Scientist: This site on a putative D-alanyl-D-alanine carboxypeptidase from Prokaryotic dsDNA virus sp. is mostly helical, with oily side chains among charged ones. How does a nanobody cover the former without stranding the latter away from water?

The target is: MPKRQAELEKLRDPFYSAIKWMIFLIEKEGLPLTVFETYRGADRQNYLKEKGLSNAGASQSPHNYGLAADFILDTDKCDVRKREWPEGSGVFYPDAWDYDSKEGKHAFIRLGEIAKSLGLVWGGDWKSLKDYPHVEMPEWRKNI

The starting nanobody is: EVQLVESGGGLVQAGGSLRLSCVASGITVEDSILAWYRQPPGNERDWVATIYKDSTMYADSVKGRFTVSRDNAKNTLYLQMNSLEPEDTATYYCWDFQSQIWGQGTLVTVSS

Predicted starting complex, target first:
């Protein structure tokens, strides 16, 4: 079973220190964000592609090289919509990906602004297949 | 064109002090997020410290011994290194986050 990793130590410099600085700024501003995933191994990358949760296969994602990180909402610190999981269960959880709520939208937009101030790429700026949690090193393929 | 030029490296005895400089052009140090990195012989570059405005952050290995600062009038970033240890031996680089530009580095050798 491919494990999700959120540890910063598998990120590569200078992206590692940029993400540490982002976390500092997020905390200083009081944004309700937390790190969800950093490094992603080949098995997990292929699993996510097979499940339709990623368009990239192994070695085709900056996560595979420690050059991307995903941030999600800390739902203990903000109001977000609830989402049923599993589908049909009658059990509802706060949606940590809720870009449509006022607080969620503000947090993800601020994430993007902070990332860009550090010279990073934010997935929310993409023309298609927008990925609001996602931050990555620019031109990461040239750095592997 | 952004350019970063480090200087001030040299040979120092353990327990000694050294001040490194990074002179910037093409950016304004006052408005930039800047960092010091170091590369020990045969190893990858390790983050040392970051400064932006009145905020600083340090790697655990240098906290209390190193101080990052800047002089906006000289457009220069500094690293004051005190209580130096042999494991501080490395080439020290400055880094501008937004432009993604490195300096050329300055060598610090700490002898026991």
């Amino acid at each position: 079973m491919p494990k999700r990793q959120a540890e910063l130590e598998k990120l590569r410099d200078p992206f590692y220190s940029a993400i540490k600085w982002m976390i500092f700024l997020i905390e200083k501003e009081g944004l309700p964000l937390t790190v969800f995933e950093t490094y992603r191994g080949a098995d997990r990358q292929n699993y996510l592609k097979e499940k339709g949760l990623s368009n990239a296969g192994a070695s085709q994602s900056p996560h595979n090289y420690g050059l991307a990180a995903d941030f999600i909402l800390d739902t203990d610190k903000c109001d977000v919509r609830k989402r049923e999981w599993p589908e049909g269960s009658g059990v509802f959880y706060p949606d940590a990906w809720d870009y449509d709520s006022k607080e969620g939208k503000h947090a993800f937009i601020r994430l993007g602004e902070i990332a860009k101030s550090l010279g990073l790429v934010w997935g929310g700026d993409w023309k298609s297949l927008k990925d609001y949690p996602h931050v990555e090193m620019p031109e990461w393929r040239k750095n592997i | 064109e952004v350019q970063l030029v480090e200087s001030g490296g040299g040979l120092v005895q353990a327990g000694g002090s050294l001040r490194l400089s990074c002179v910037a052009s093409g950016i304004t140090v006052e408005d930039s997020i800047l960092a010091w990195y170091r590369q020990p012989p045969g190893n990858e570059r390790d983050w040392v410290a970051t400064i932006y405005k009145d905020s600083t952050m340090y790697a655990d290995s240098v906290k209390g011994r190193f101080t990052v600062s800047r002089d906006n009038a000289k457009n220069t970033l500094y690293l004051q290194m005190n209580s130096l240890e042999p494991e501080d031996t490395a080439t020290y680089y400055c880094w501008d986050f937004q432009s993604q530009i490195w300096g050329q580095g300055t060598l610090v050798t700490v002898s026991s």

Colleague: The starting design has no reliable placement, so that is an open question. All structures and binding outcomes here are computed predictions, not measurements. Numbering runs sequentially along each chain, not by an antibody scheme.

Scientist: Does Q100S, in CDR3, improve binding, or is it a liability? Gln100 has no assignable contacts yet.

Colleague: It's a predicted liability. The variant has no settled position either, so contacts can't explain why. The start remains the current lead.

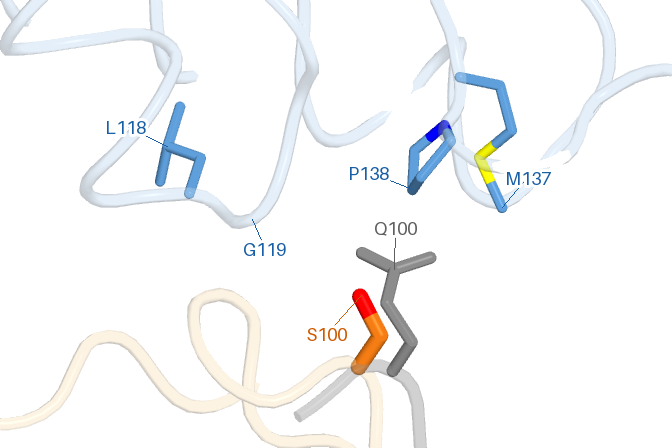
Q100S near target Leu118, Gly119, Met137 and Pro138, with the old side chain gray, the new one orange and target residues blue. Dashes in these pictures mark polar contacts in a single prediction; a bond that most other predictions lack is treated as absent in the text.

Scientist: Does I33V favour or disfavour binding? Ile33, in CDR1, also has no defined partners.

Colleague: It favours predicted binding and becomes the current lead. The nanobody now docks, with Val33 against target Trp21 and Leu118. Losing one carbon may let it fit that hydrophobic patch.

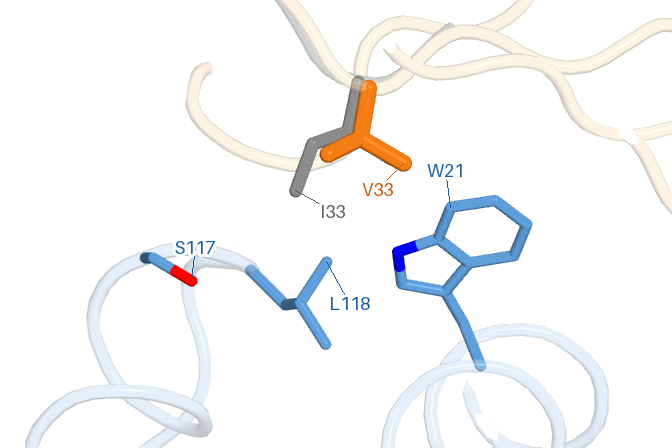
I33V beside target Trp21, Ser117 and Leu118.

Scientist: Binder Gln100 now hydrogen-bonds to the backbone of target Leu118. How would Q100E fare?

Colleague: Likely far worse than the current lead, with no dependable docking. If the partner is a backbone carbonyl, glutamine's amide can donate a hydrogen bond, whereas charged glutamate cannot.

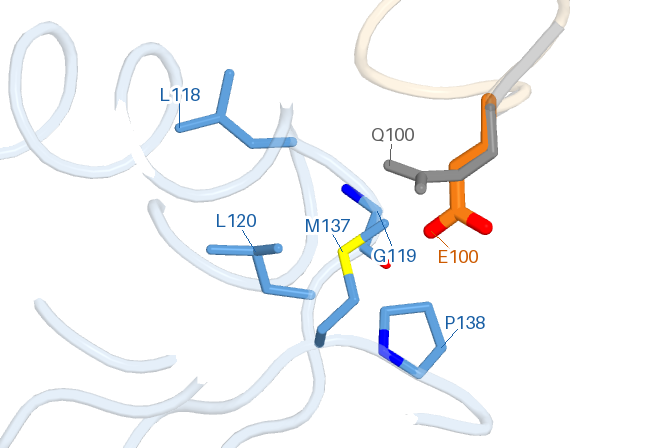
Q100E laid onto the earlier design's pose, near target Leu118, Gly119, Leu120, Met137 and Pro138.

Scientist: Trp95 in CDR3 rests on target Pro14. Is W95N an improvement or a liability?

Colleague: A severe predicted liability, leaving the placement uncertain. Proline rings sit well on aromatic faces, and small, polar asparagine probably can't replace that surface.

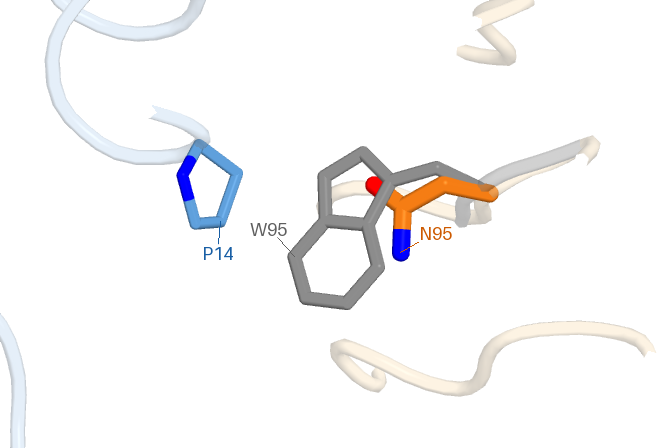
W95N laid onto the earlier design's pose, near target Pro14.

Scientist: Does W95I+F97V favour binding? Besides that proline contact, it changes CDR3's Phe97, which lies against target Ser17, Ala18 and Leu118.

Colleague: It strongly disfavours modelled binding, and no clear complex emerges. Smaller hydrophobic groups may leave gaps, though the pair's effects can't be separated.

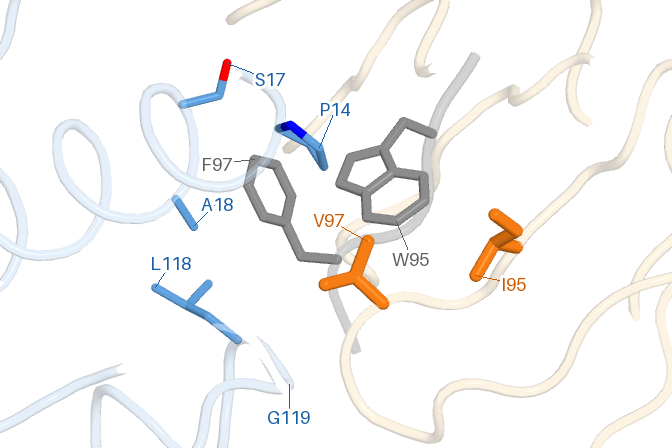
W95I+F97V with target Pro14, Ser17, Ala18, Leu118 and Gly119.

Scientist: Were the binder to carry Q100I, replacing the glutamine bonded to target Leu118, how would it fare?

Colleague: Likely far worse, without a trustworthy orientation. Isoleucine's side chain can't hydrogen-bond, so this and glutamate both suggest the amide matters. Serine may have been too short.

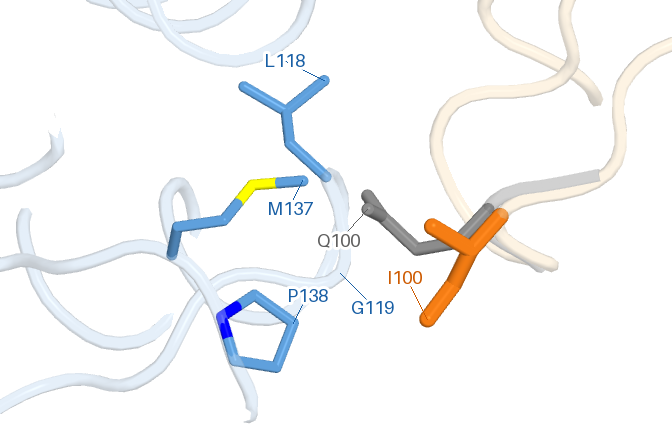
Q100I laid onto the earlier design's pose, near target Leu118, Gly119, Met137 and Pro138.

Scientist: CDR3's Gln98 hydrogen-bonds to the target's Lys116 backbone and leans on its Ser117. Does Q98A help or hurt?

Colleague: Neither; predicted binding is about the same, and Gln98 stays. Ala98 only grazes target Ser117, Leu118 and Gly119, so that hydrogen bond seems dispensable.

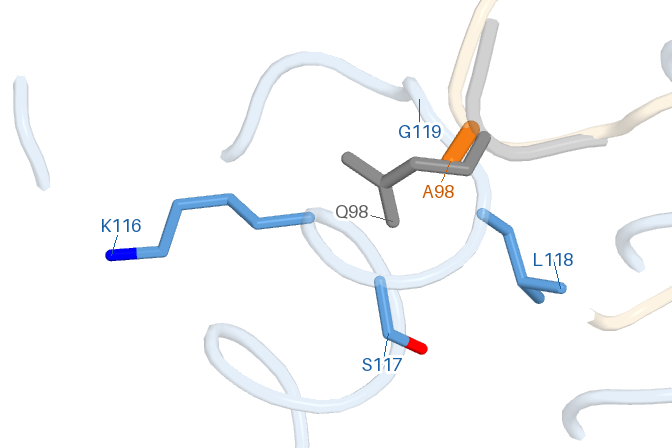
Q98A with target Lys116, Ser117, Leu118 and Gly119.

Scientist: Binder Val33 touches target Trp21 and Leu118. Is V33L favourable or unfavourable?

Colleague: Strongly unfavourable in the prediction, which loses its defined docking. Leucine, like the original isoleucine, is one carbon larger than valine, suggesting a tight space.

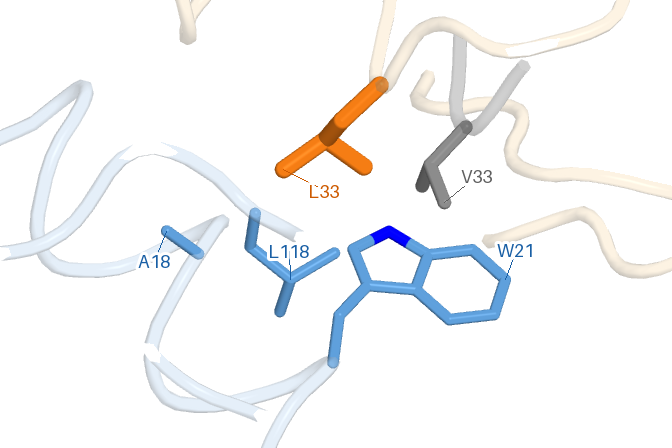
V33L with target Ala18, Trp21 and Leu118.

Scientist: And how would V33R fare at that same patch?

Colleague: Likely far worse, again with no settled position. Arginine presumably brings both excess bulk and a charge that is costly to bury. The current lead still carries only I33V.

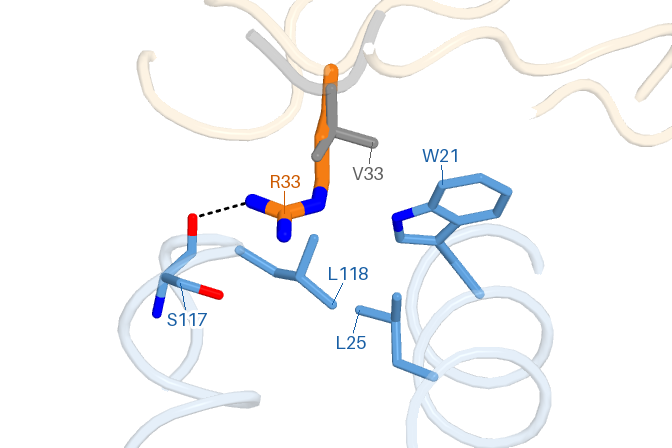
V33R with target Trp21, Leu25, Ser117 and Leu118.

Scientist: Does F97Y improve binding, or is it a liability? That phenylalanine meets target Ser17, Ala18 and Leu118.

Colleague: It greatly improves predicted binding and joins the current lead. Tyr97 still covers Ala18 and Leu118, and now hydrogen-bonds to Ser17. The gain plausibly comes from satisfying a polar group while keeping the ring's packing.

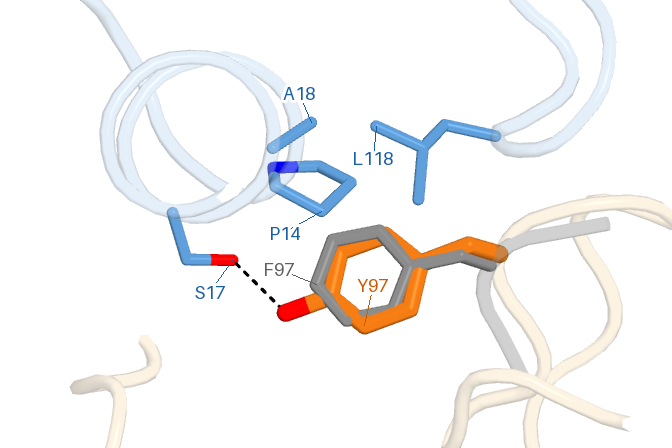
F97Y with target Pro14, Ser17, Ala18 and Leu118.

Scientist: CDR2's Met57 lies across target Lys20, Trp21 and Phe24, while binder Trp95 covers target Pro14. Does M57R+W95V favour or disfavour binding?

Colleague: It heavily disfavours computed binding, with no reliable arrangement. Arginine near Lys20 could be repelled, and valine removes the aromatic face from Pro14. Either or both could be responsible.

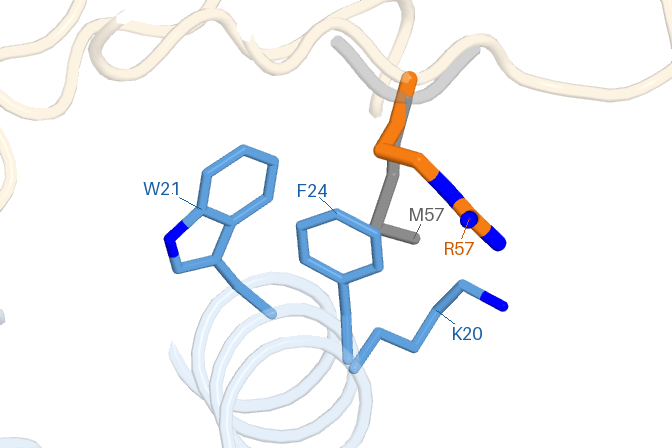
M57R laid onto the earlier design's pose, near target Lys20, Trp21 and Phe24.

Scientist: In the current lead, Gln98 just rests against target Ser117. How would Q98N compare?

Colleague: Likely far worse, and the docking becomes uncertain. The contacts don't explain it, especially as alanine was tolerated, although that was before F97Y.

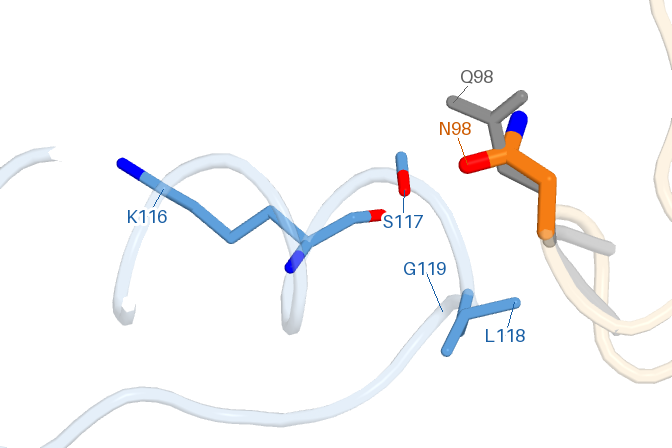
Q98N with target Lys116, Ser117, Leu118 and Gly119.

Scientist: Does S55D+Q98R help or hurt? CDR2's Ser55 touches target Trp21 and Phe24 and hydrogen-bonds to target Lys28; Gln98 has its Ser117 contact.

Colleague: It helps predicted binding, and both mutations enter the current lead. Asp55 lies against Trp21, Phe24 and Lys28, forming a salt bridge with the lysine. Arg98 merely brushes target Lys116 through Gly119. The charge pair is a plausible cause, but neither mutation is tested alone.

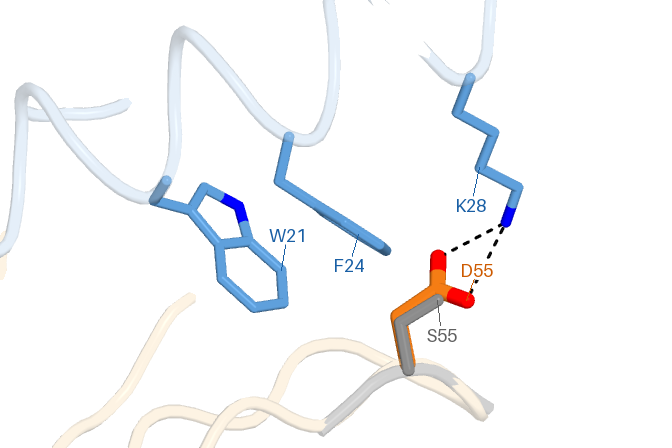
S55D with target Trp21, Phe24 and Lys28.

Scientist: Tyr52 in CDR2 sits against target Trp21. Does Y52V favour or disfavour binding?

Colleague: It strongly disfavours modelled binding. Val52 still reaches Trp21, and binder Met57 gains target Phe24. However, binder Val33 loses Trp21, and Gln100 loses its bond to the target's Leu118 backbone. The ring may hold the wider interface in register.

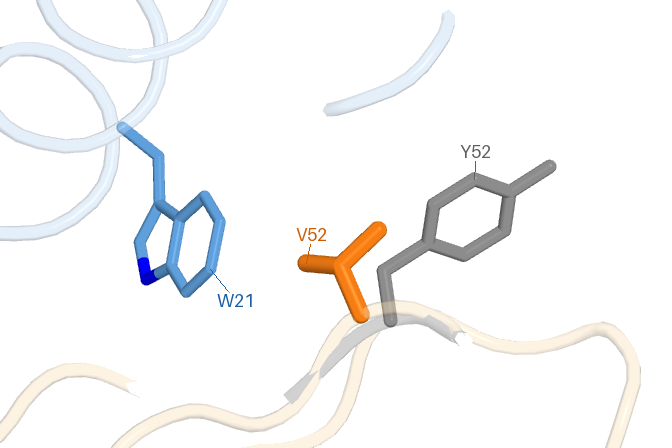
Y52V beside target Trp21.

Scientist: The current lead's Met57 touches target Lys20 and Trp21. How would M57L fare?

Colleague: Likely on par, so methionine stays. Leu57 keeps both contacts and adds target Phe24 without evident benefit. Either hydrophobic side chain seems adequate.

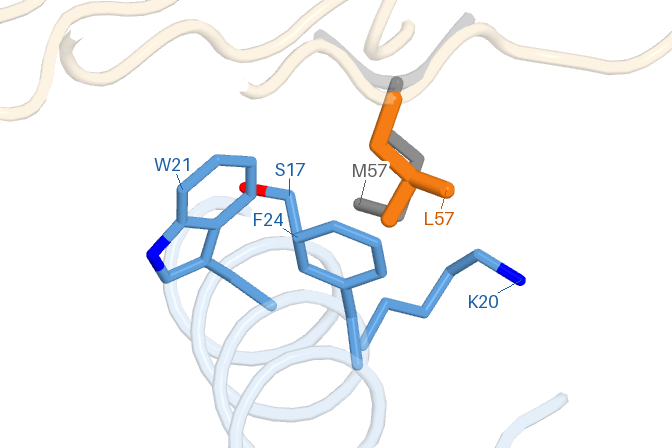
M57L with target Ser17, Lys20, Trp21 and Phe24.

Scientist: Is S32A+M57L an improvement or a liability? CDR1's Ser32 has no consistent target contact, and Met57 touches the same pair as before.

Colleague: Neither; it's predicted to be neutral and isn't kept. Ala32 finds no steady partner, while Leu57 meets target Lys20 and Trp21, so the interface appears little changed.

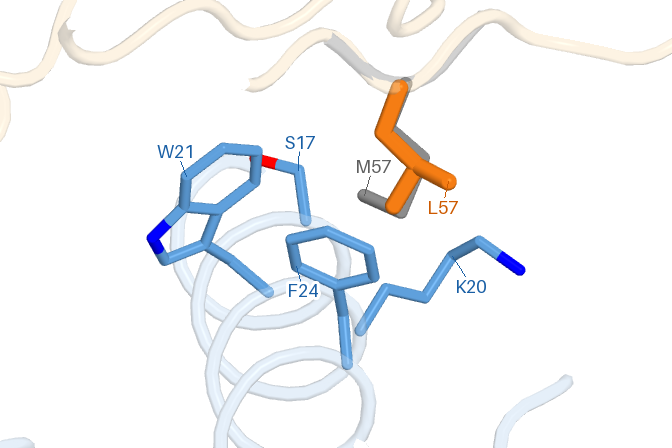
M57L in the S32A+M57L variant, with target Ser17, Lys20, Trp21 and Phe24.

Scientist: Does Y52H, replacing the tyrosine against target Trp21, favour or disfavour binding?

Colleague: It does neither in the prediction, and Tyr52 stays. His52 keeps the Trp21 contact. Set beside valine, this suggests that a flat aromatic ring matters more than tyrosine's hydroxyl.

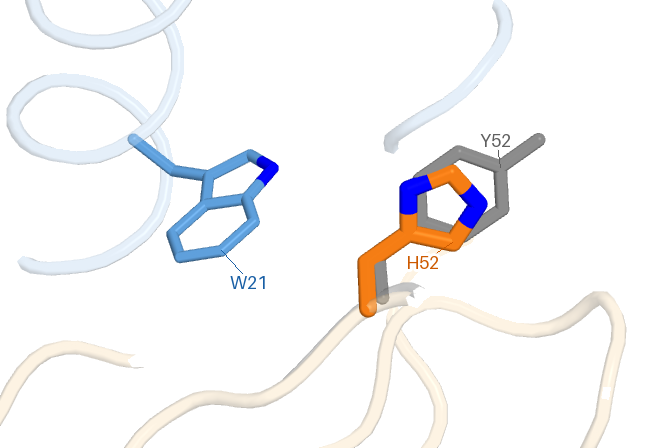
Y52H beside target Trp21.

Scientist: Which design comes out best overall?

Colleague: The one carrying I33V+S55D+F97Y+Q98R. It is predicted to bind far better than the start, with a confidently modelled interface.

Its sequence is: EVQLVESGGGLVQAGGSLRLSCVASGITVEDSVLAWYRQPPGNERDWVATIYKDDTMYADSVKGRFTVSRDNAKNTLYLQMNSLEPEDTATYYCWDYRSQIWGQGTLVTVSS

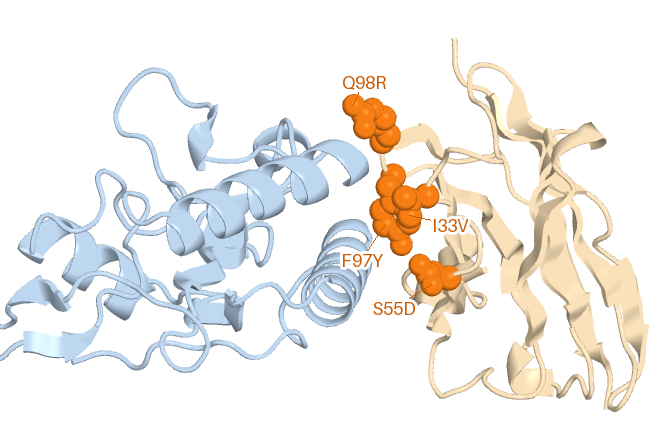
The whole final complex, with the target pale blue, the binder pale orange and side chains that differ from the start as orange spheres.

Scientist: So what does this target want from a binder?

Colleague: The predictions favour closely fitted packing with well-placed polar partners. Around target Trp21, that means valine at binder position 33, an aromatic ring at 52, and methionine or leucine at 57. In CDR3, they favour Trp95 over target Pro14, Tyr97 bonding to target Ser17, and Gln100 reaching the target's Leu118 backbone. Binder Asp55 suits target Lys28, though its benefit appears only alongside Arg98. Binder Tyr37, Trp47, Thr50 and Trp102 also make contact, but their preferences are untested.

The changes they disfavour in the binder are larger side chains at 33, loss of the ring at 52 or 95, replacement of the amide at 100, and asparagine at 98.